# A nanobody against the ATP synthase epsilon chain

The nanobody covered a largely hydrophobic surface of beta strands and adjoining loops on the ATP synthase epsilon chain of *Gluconacetobacter diazotrophicus*. All structures and changes in binding described here were computed, not measured.

Target sequence: MMPIKVEIVSPEKVLFSRAVDMALIPGLEGDIAAMPDHAPMMLLLRGGVVELHQDGAVTDRFFVAGGFADMTETSCTILADQATALSDLSVEAAQARLAELEASYDKADKMNVPVLDLLMAKMQSARAEIEAAGGPAVQGA

Starting nanobody: QLQLVESGGGLVQAGGSMRLSCAASRNTINSFLGWHRQAPGKQRELVAKIVVDTITYADSVKGRFTISRDNTKNTVYLQMNSLKVEDTAVYYCAAFVVSENILYWGQGTQVTVSS

Co-folded model of the target and the binder:
């Protein structure tokens, strides 16, 4: 099976680069598989887990707080601020971040819809991070 | 909030050259920048992108196209050489602003390569 090159990059550096059989990617509208010869597509990501597969096994899981995936027939580039191996996540740190975001949301001008939308997206990502780190489930859906 | 405006498209003979420009309405230092294109009946595809110090090209344009940026002018360029009929498409400038989780697009500029 031909591999697909998966890169995860930030504005400052390449965070990960390797050829794999498939990547499962957390799209805003649902998980998408990036595979060899996949029709080209672009999608926005939610906070969630990028899961890499090689030889029928999961080889890596990374948490991303959001991002953008640009897929071609031979490559998948994920643009994100960070990509953190699940073993490096901290439930405590993610819970602290969620608490800070909730406090910011409570203080925000409720008429400032763009700021509220940004905070809600960040809170959703923090909740997904807690779950990815092995913390208590915080999502109802 | 971020506006991207492409220019430089038009009609060109196969084998010719053309340079596209994309002006951004504010600085894009913390953004991923790129050019995409959409041919009739096809999905939009990446052509070239700048990530940190790394430039990536689609396989179909490697060696023929060059992306560059001028941060003092908030402008991204695409130099297209040895153009082929297959390069005919609407070319879009894109900027993904990571802190906002928003992908911004320009309006597109038509490039038509005639045989």

Residues are numbered sequentially along each chain, without an antibody numbering scheme. Each trial mutated the incumbent, the best design up to that point, and was judged against it.

## Trial 1: F32I, V52Y, V98T, N101G

These mutations spanned all three binding loops, or CDRs. Binder Phe32 had packed against target Val9, Ser10, Pro11 and Leu79; Val52 against Pro11, Glu12 and Lys13; and Val98 against Pro11, Ala80 and Asp81. Binder Asn101 had touched Gly66 and hydrogen-bonded to the target backbone at Leu45 and Gly67.

The result was a large predicted loss of affinity, and the starting design was kept. No reliable binding pose emerged, and the four mutations' effects could not be separated.

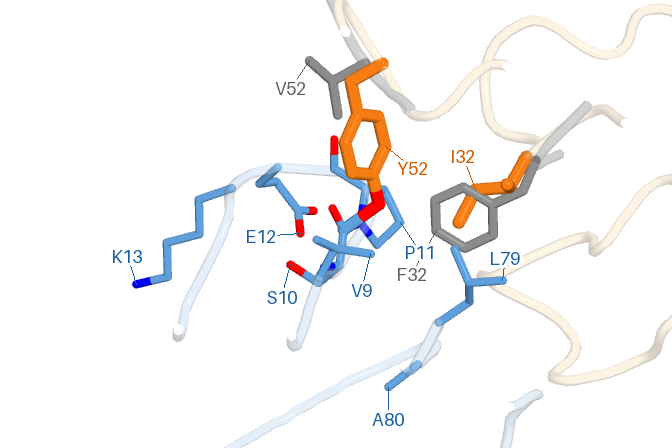
V52Y and F32I near target Val9, Pro11 and Leu79, with old side chains gray, new ones orange and target residues blue. These views use one predicted model apiece and draw its polar contacts as dashes; a bond that most other predictions lack is treated as absent in the text.

## Trial 2: F32L, F96M, V98I

Three binder side chains were exchanged for other hydrophobic ones. Phe32 and Val98 had shared target Pro11, while Phe96, in CDR3, had rested on target Leu44, Gly67, Phe68 and Leu79.

The combination was expected to reduce affinity greatly and was discarded. The variant could not be placed with confidence, suggesting that shape mattered as well as hydrophobicity.

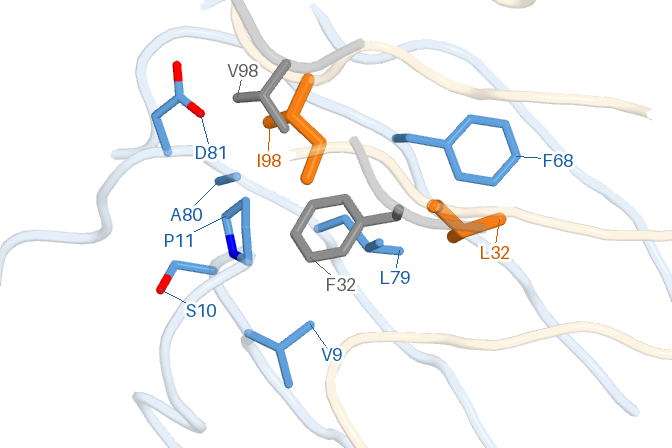
V98I and F32L beside target Pro11, Leu79 and Asp81.

## Trial 3: T28V, F32Y, D53R

Binder Phe32, which lay against target Val9 through Pro11 and Leu79, acquired a hydroxyl group. Binder Thr28 and Asp53 had made no consistent contact.

Predicted affinity was essentially unchanged, so the incumbent stayed. Tyr32 lay against target Met42 and Phe68 instead. Among other rearrangements, binder Asn30 gained a hydrogen bond to the target's Pro11 backbone, while binder Trp105 left Met42. Gains and losses may have balanced.

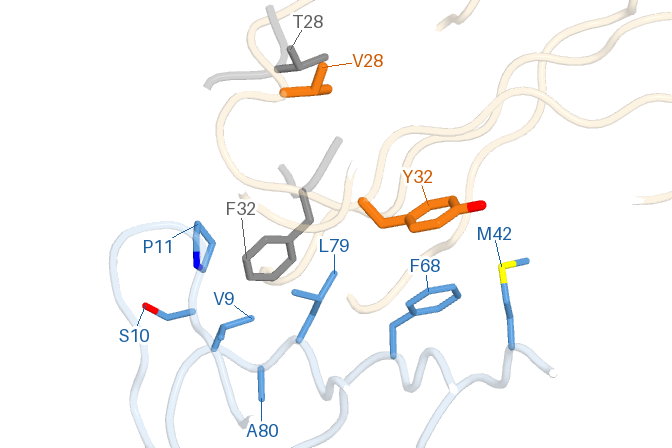
F32Y and T28V, with target Pro11, Met42 and Phe68.

## Trial 4: L33A

Binder Leu33, a CDR1 residue with no lasting target contact, was shortened to alanine.

This produced a predicted gain, and the variant became the incumbent. Ala33 made no steady contact either, but the pose shifted. Binder Phe32 left target Val9, Ser10 and Pro11 for Met42 and Phe68, and binder Val51 reached target Asp70. The benefit was probably indirect, with reduced bulk letting the neighboring ring settle on a more hydrophobic patch.

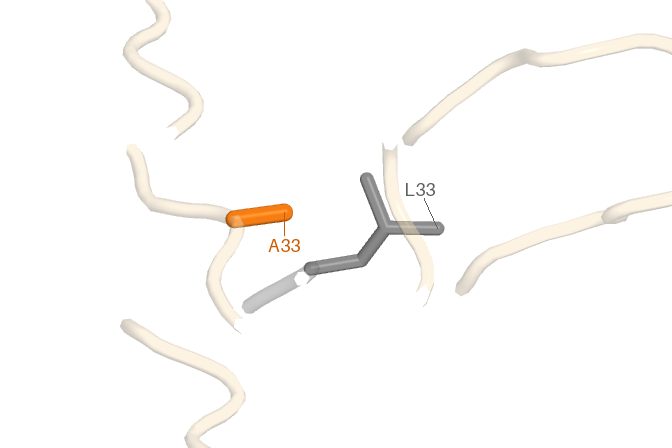
L33A, with no target residue near enough to be drawn.

## Trial 5: F32L, F96L, N101W, L103D

Binder Phe32, Phe96 and Leu103 had all touched target Phe68. Binder Asn101 had lain against target Gly66 and hydrogen-bonded to the Gly67 backbone.

A large predicted loss ruled the variant out, and no dependable pose was found. Removing two rings and introducing a charge plausibly dismantled the hydrophobic cluster around target Phe68, although the bulky tryptophan may have contributed.

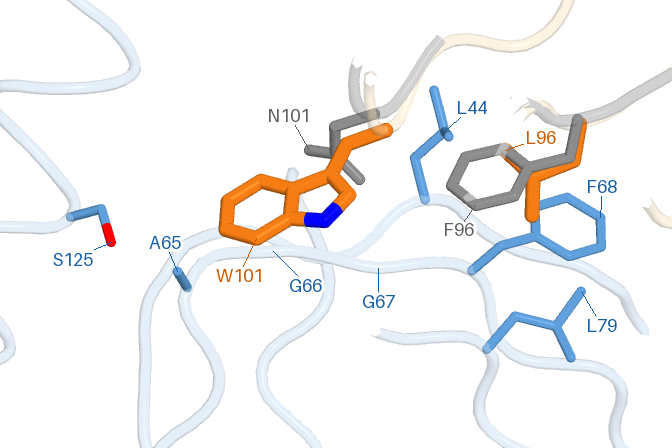
N101W and F96L, overlaid on the earlier pose, near target Leu44, Gly67 and Phe68.

## Trial 6: F32R

Arginine replaced binder Phe32, whose ring had contacted target Met42 and Phe68.

This mutation alone was expected to reduce affinity sharply, so phenylalanine stayed. The complex could not be modelled confidently. A flexible, charged side chain probably suited these nonpolar partners poorly, whereas aromatic tyrosine had been tolerated in trial 3.

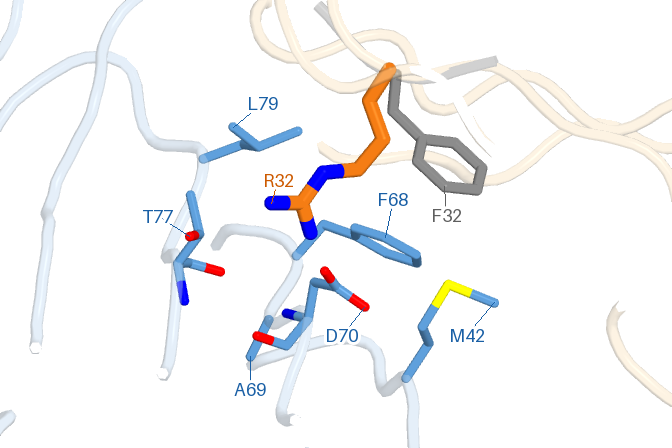
F32R, overlaid on the earlier pose, near target Met42, Phe68 and Asp70.

## Trial 7: V51N, V52L, V98Y, N101H

In CDR2, Val51 had touched target Asp70 and Thr77, and Val52 target Val9. In CDR3, Val98 had met target Pro11, Ala80 and Asp81, and Asn101 target Gly66 and Gly67.

The predicted loss was large, and none of the mutations was retained. Without a trustworthy pose, contacts could not identify the cause.

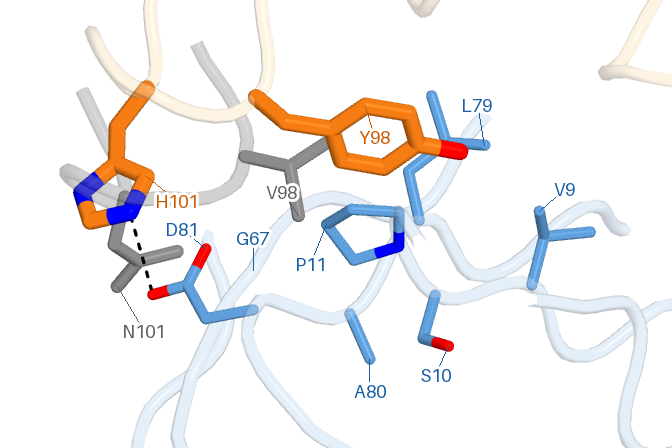
V98Y and N101H beside target Pro11, Gly67 and Asp81.

## Trial 8: S31D

Binder Ser31, which had touched target Leu79, became aspartate.

The mutation was expected to leave affinity about the same and was not adopted. Asp31 kept Leu79 and added target Pro11. The cost of partly burying a charge may have offset the extra packing.

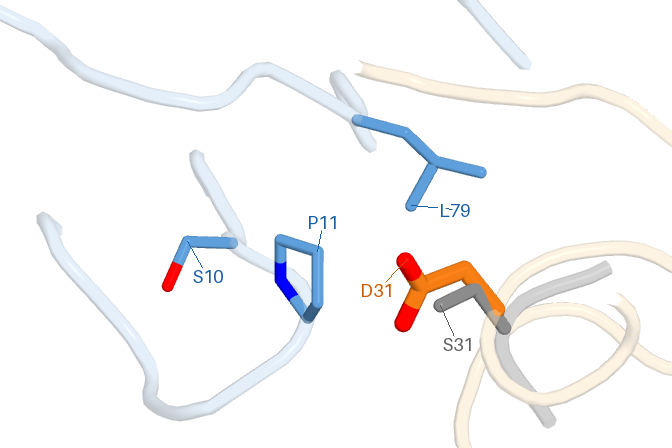
S31D beside target Ser10, Pro11 and Leu79.

## Trial 9: N30L, S31A, V52L, V97D

Binder Ser31 had contacted target Leu79, and Val52 target Val9. Binder Asn30 and Val97 had lacked stable target partners.

Together the mutations brought a large predicted loss, leaving the incumbent in place. Contacts at all four positions were unchanged and did not explain the result. One possibility was that the charged Asp97 disturbed CDR3 beside Phe96.

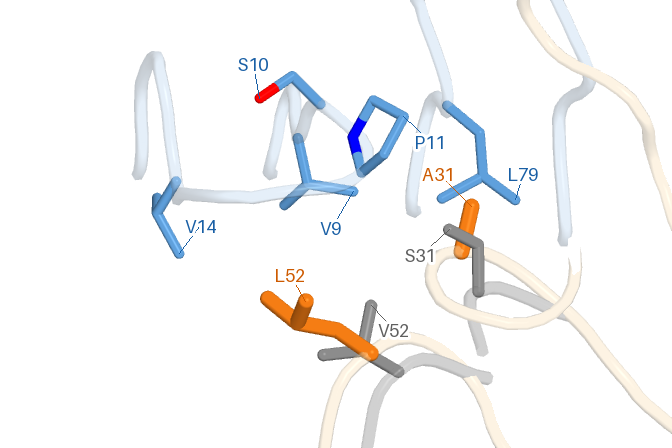
V52L and S31A near target Val9, Pro11 and Leu79.

## Trial 10: F96M

Methionine replaced binder Phe96, which had nestled among target Leu44, Gly67, Phe68 and Leu79.

Predicted affinity fell steeply, and the mutation was rejected. No convincing pose remained. Because methionine is also hydrophobic, the site probably needed the broad, rigid ring, which could also help account for trials 2 and 5.

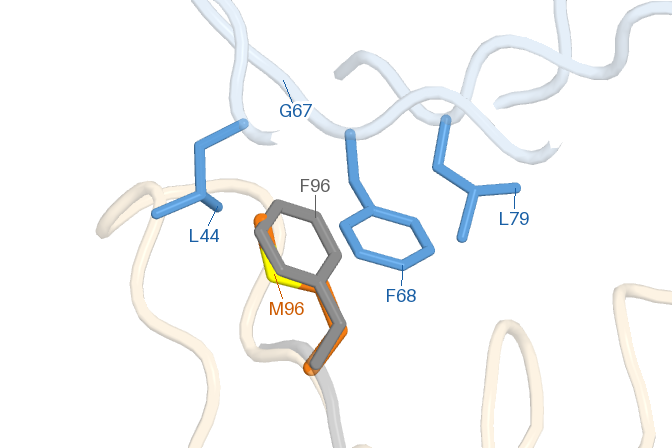
F96M among target Leu44, Gly67, Phe68 and Leu79.

## Trial 11: K49R, V52M, S99N, N101Y

Binder Lys49 had formed a salt bridge with target Asp70. Binder Val52 had touched target Val9, Ser99 had grazed Asp81, and Asn101 had engaged Gly66 and the Gly67 backbone.

The set was expected to reduce affinity substantially and was dropped. Arg49 kept the salt bridge and added a hydrogen bond to target Thr77, while Tyr101 bonded to the target backbone at Ala65. However, the pose shifted, returning binder Phe32 from target Met42 and Phe68 to Val9 through Pro11. Undoing the arrangement of trial 4 may have outweighed the new contacts.

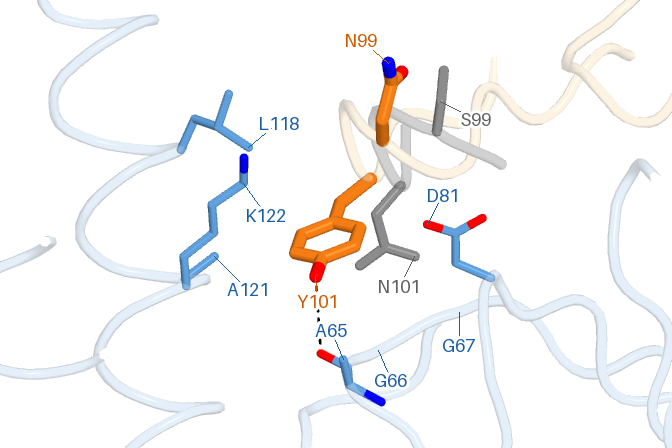
N101Y and S99N near target Ala65, Leu118, Ala121 and Lys122.

## Trial 12: V51L, V98Y, N101S, L103M

Binder Val51 had packed against target Asp70 and Thr77; Val98 against Pro11, Ala80 and Asp81; and Leu103 against Phe68. Binder Asn101 had bonded to the target's Gly67 backbone.

These mutations were expected to enhance affinity, and all four entered the incumbent. Leu51 added target Leu79, while Tyr98 added Ser10, Leu79 and a hydrogen bond to the target's Val9 backbone. Ser101 and Met103 preserved their predecessors' contacts. Broader packing may have helped, though no mutation could be credited alone. V98Y had also appeared in trial 7, showing how much companion mutations can matter.

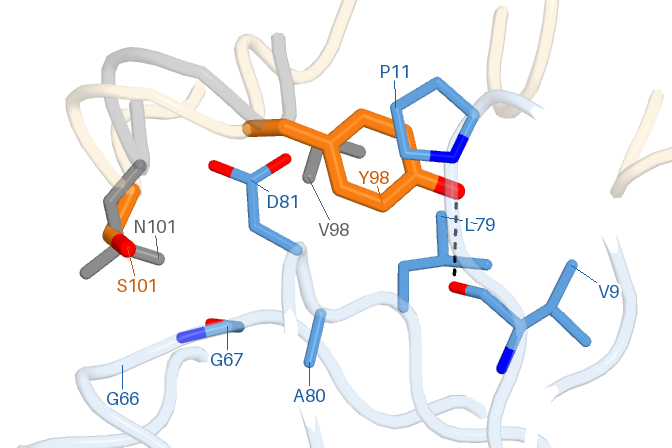
V98Y and N101S beside target Val9, Pro11, Gly67 and Leu79.

## Trial 13: K49Y, V52F, Y98F, S99R

Binder Lys49 had paired with target Asp70, and Tyr98 had hydrogen-bonded to the backbone of target Val9. Binder Val52 had also touched Val9, while Ser99 had brushed target Asp81 and Lys122.

The incumbent was kept after a large predicted loss. The variant's pose was uncertain, but removing both the lysine's charge and the tyrosine's hydroxyl plausibly cost polar anchoring.

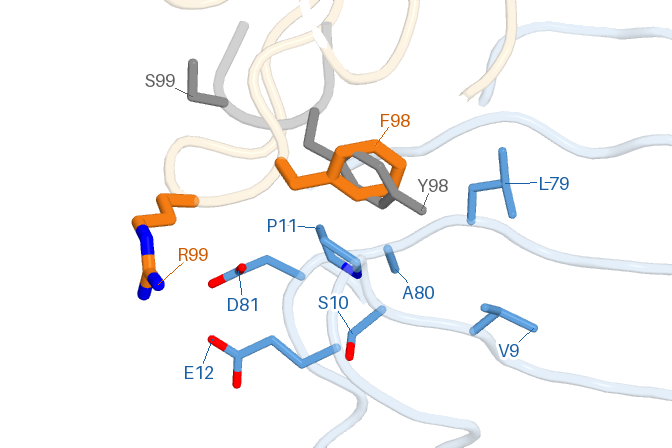
Y98F and S99R near target Val9, Pro11 and Asp81.

## Trial 14: S31L, L51V, Y98V

Binder Ser31, which had only skimmed target Leu79, became leucine, and two positions returned to valine. Leu51 had touched target Asp70, Thr77 and Leu79, while Tyr98 had spanned target Val9 through Pro11 and Leu79 through Asp81.

A predicted gain made this variant the incumbent. Leu31 packed against target Ser10, Pro11 and Leu79, and binder Lys49 reached target Met42. Val51 gave up Leu79, and Val98 lost Ser10 and the hydrogen bond. Leucine may have covered the surface vacated by tyrosine, but its contribution was not isolated.

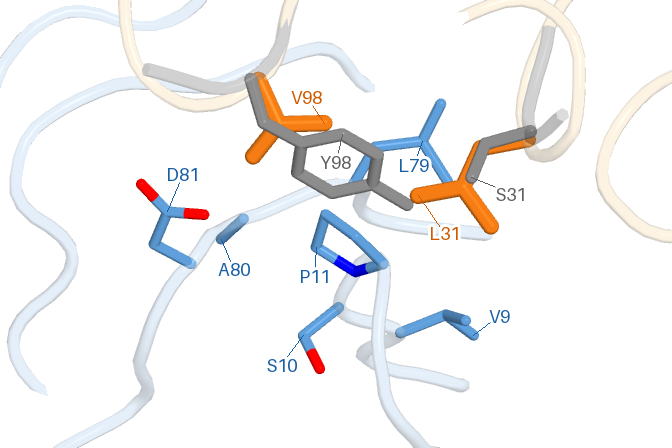
Y98V and S31L beside target Ser10, Pro11 and Leu79.

## Trial 15: V98T, S99M, S101N

Binder Val98 had contacted target Pro11 and Leu79 through Asp81. Ser99 had lightly touched target Asp81, and Ser101 had bonded to the target's Gly67 backbone.

The mutations were expected to reduce affinity and were not kept. Thr98 and the Met99 backbone both hydrogen-bonded to target Asp81, and Asn101 added a bond to the target's Leu45 backbone, but position 98 lost Pro11. Interface hydrogen bonds replace bonds to water, so they may not have repaid the lost packing.

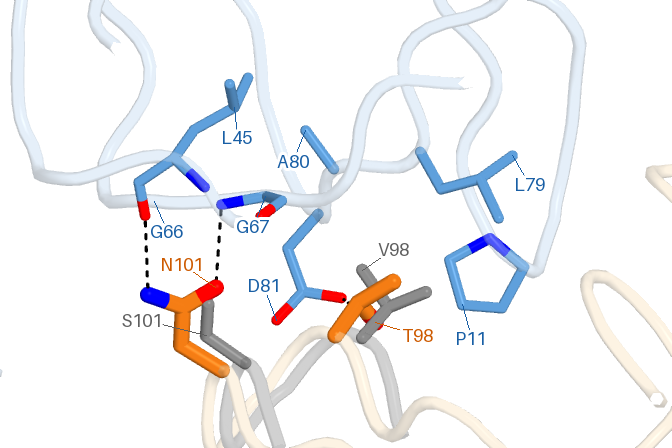
V98T and S101N near target Pro11, Leu45, Gly67 and Asp81.

## The final design and the target's preferences

The best design came from trial 14. It differed from the start by S31L, L33A, N101S and L103M, which together gave a large predicted gain in affinity and a confidently modelled interface.

Final nanobody: QLQLVESGGGLVQAGGSMRLSCAASRNTINLFAGWHRQAPGKQRELVAKIVVDTITYADSVKGRFTISRDNTKNTVYLQMNSLKVEDTAVYYCAAFVVSESIMYWGQGTQVTVSS

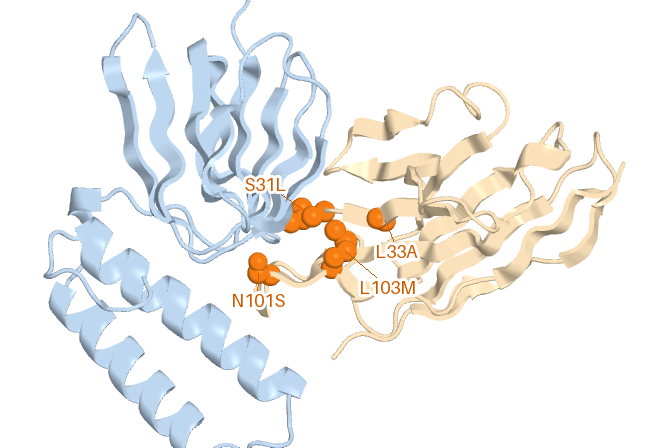
The final complex, with the target pale blue, the binder pale orange and side chains that differ from the start as orange spheres.

The predictions favored aromatic rings at binder positions 32 and 96, flanking target Phe68, with hydrophobic Met103 nearby and a small residue at 33. The best design covered target Pro11 and Leu79 with aliphatic side chains at 31 and 98, and kept valines at 51 and 52. Its polar anchors were Lys49, paired with target Asp70, and compact Ser101, bonded to the target's Gly67 backbone.

The predictions most clearly disfavored arginine at binder position 32 and loss of the ring at 96. Evidence from combined mutations argued more tentatively against bulky rings at 101, a charge at 97 or 103, and trading nonpolar packing for extra hydrogen bonds.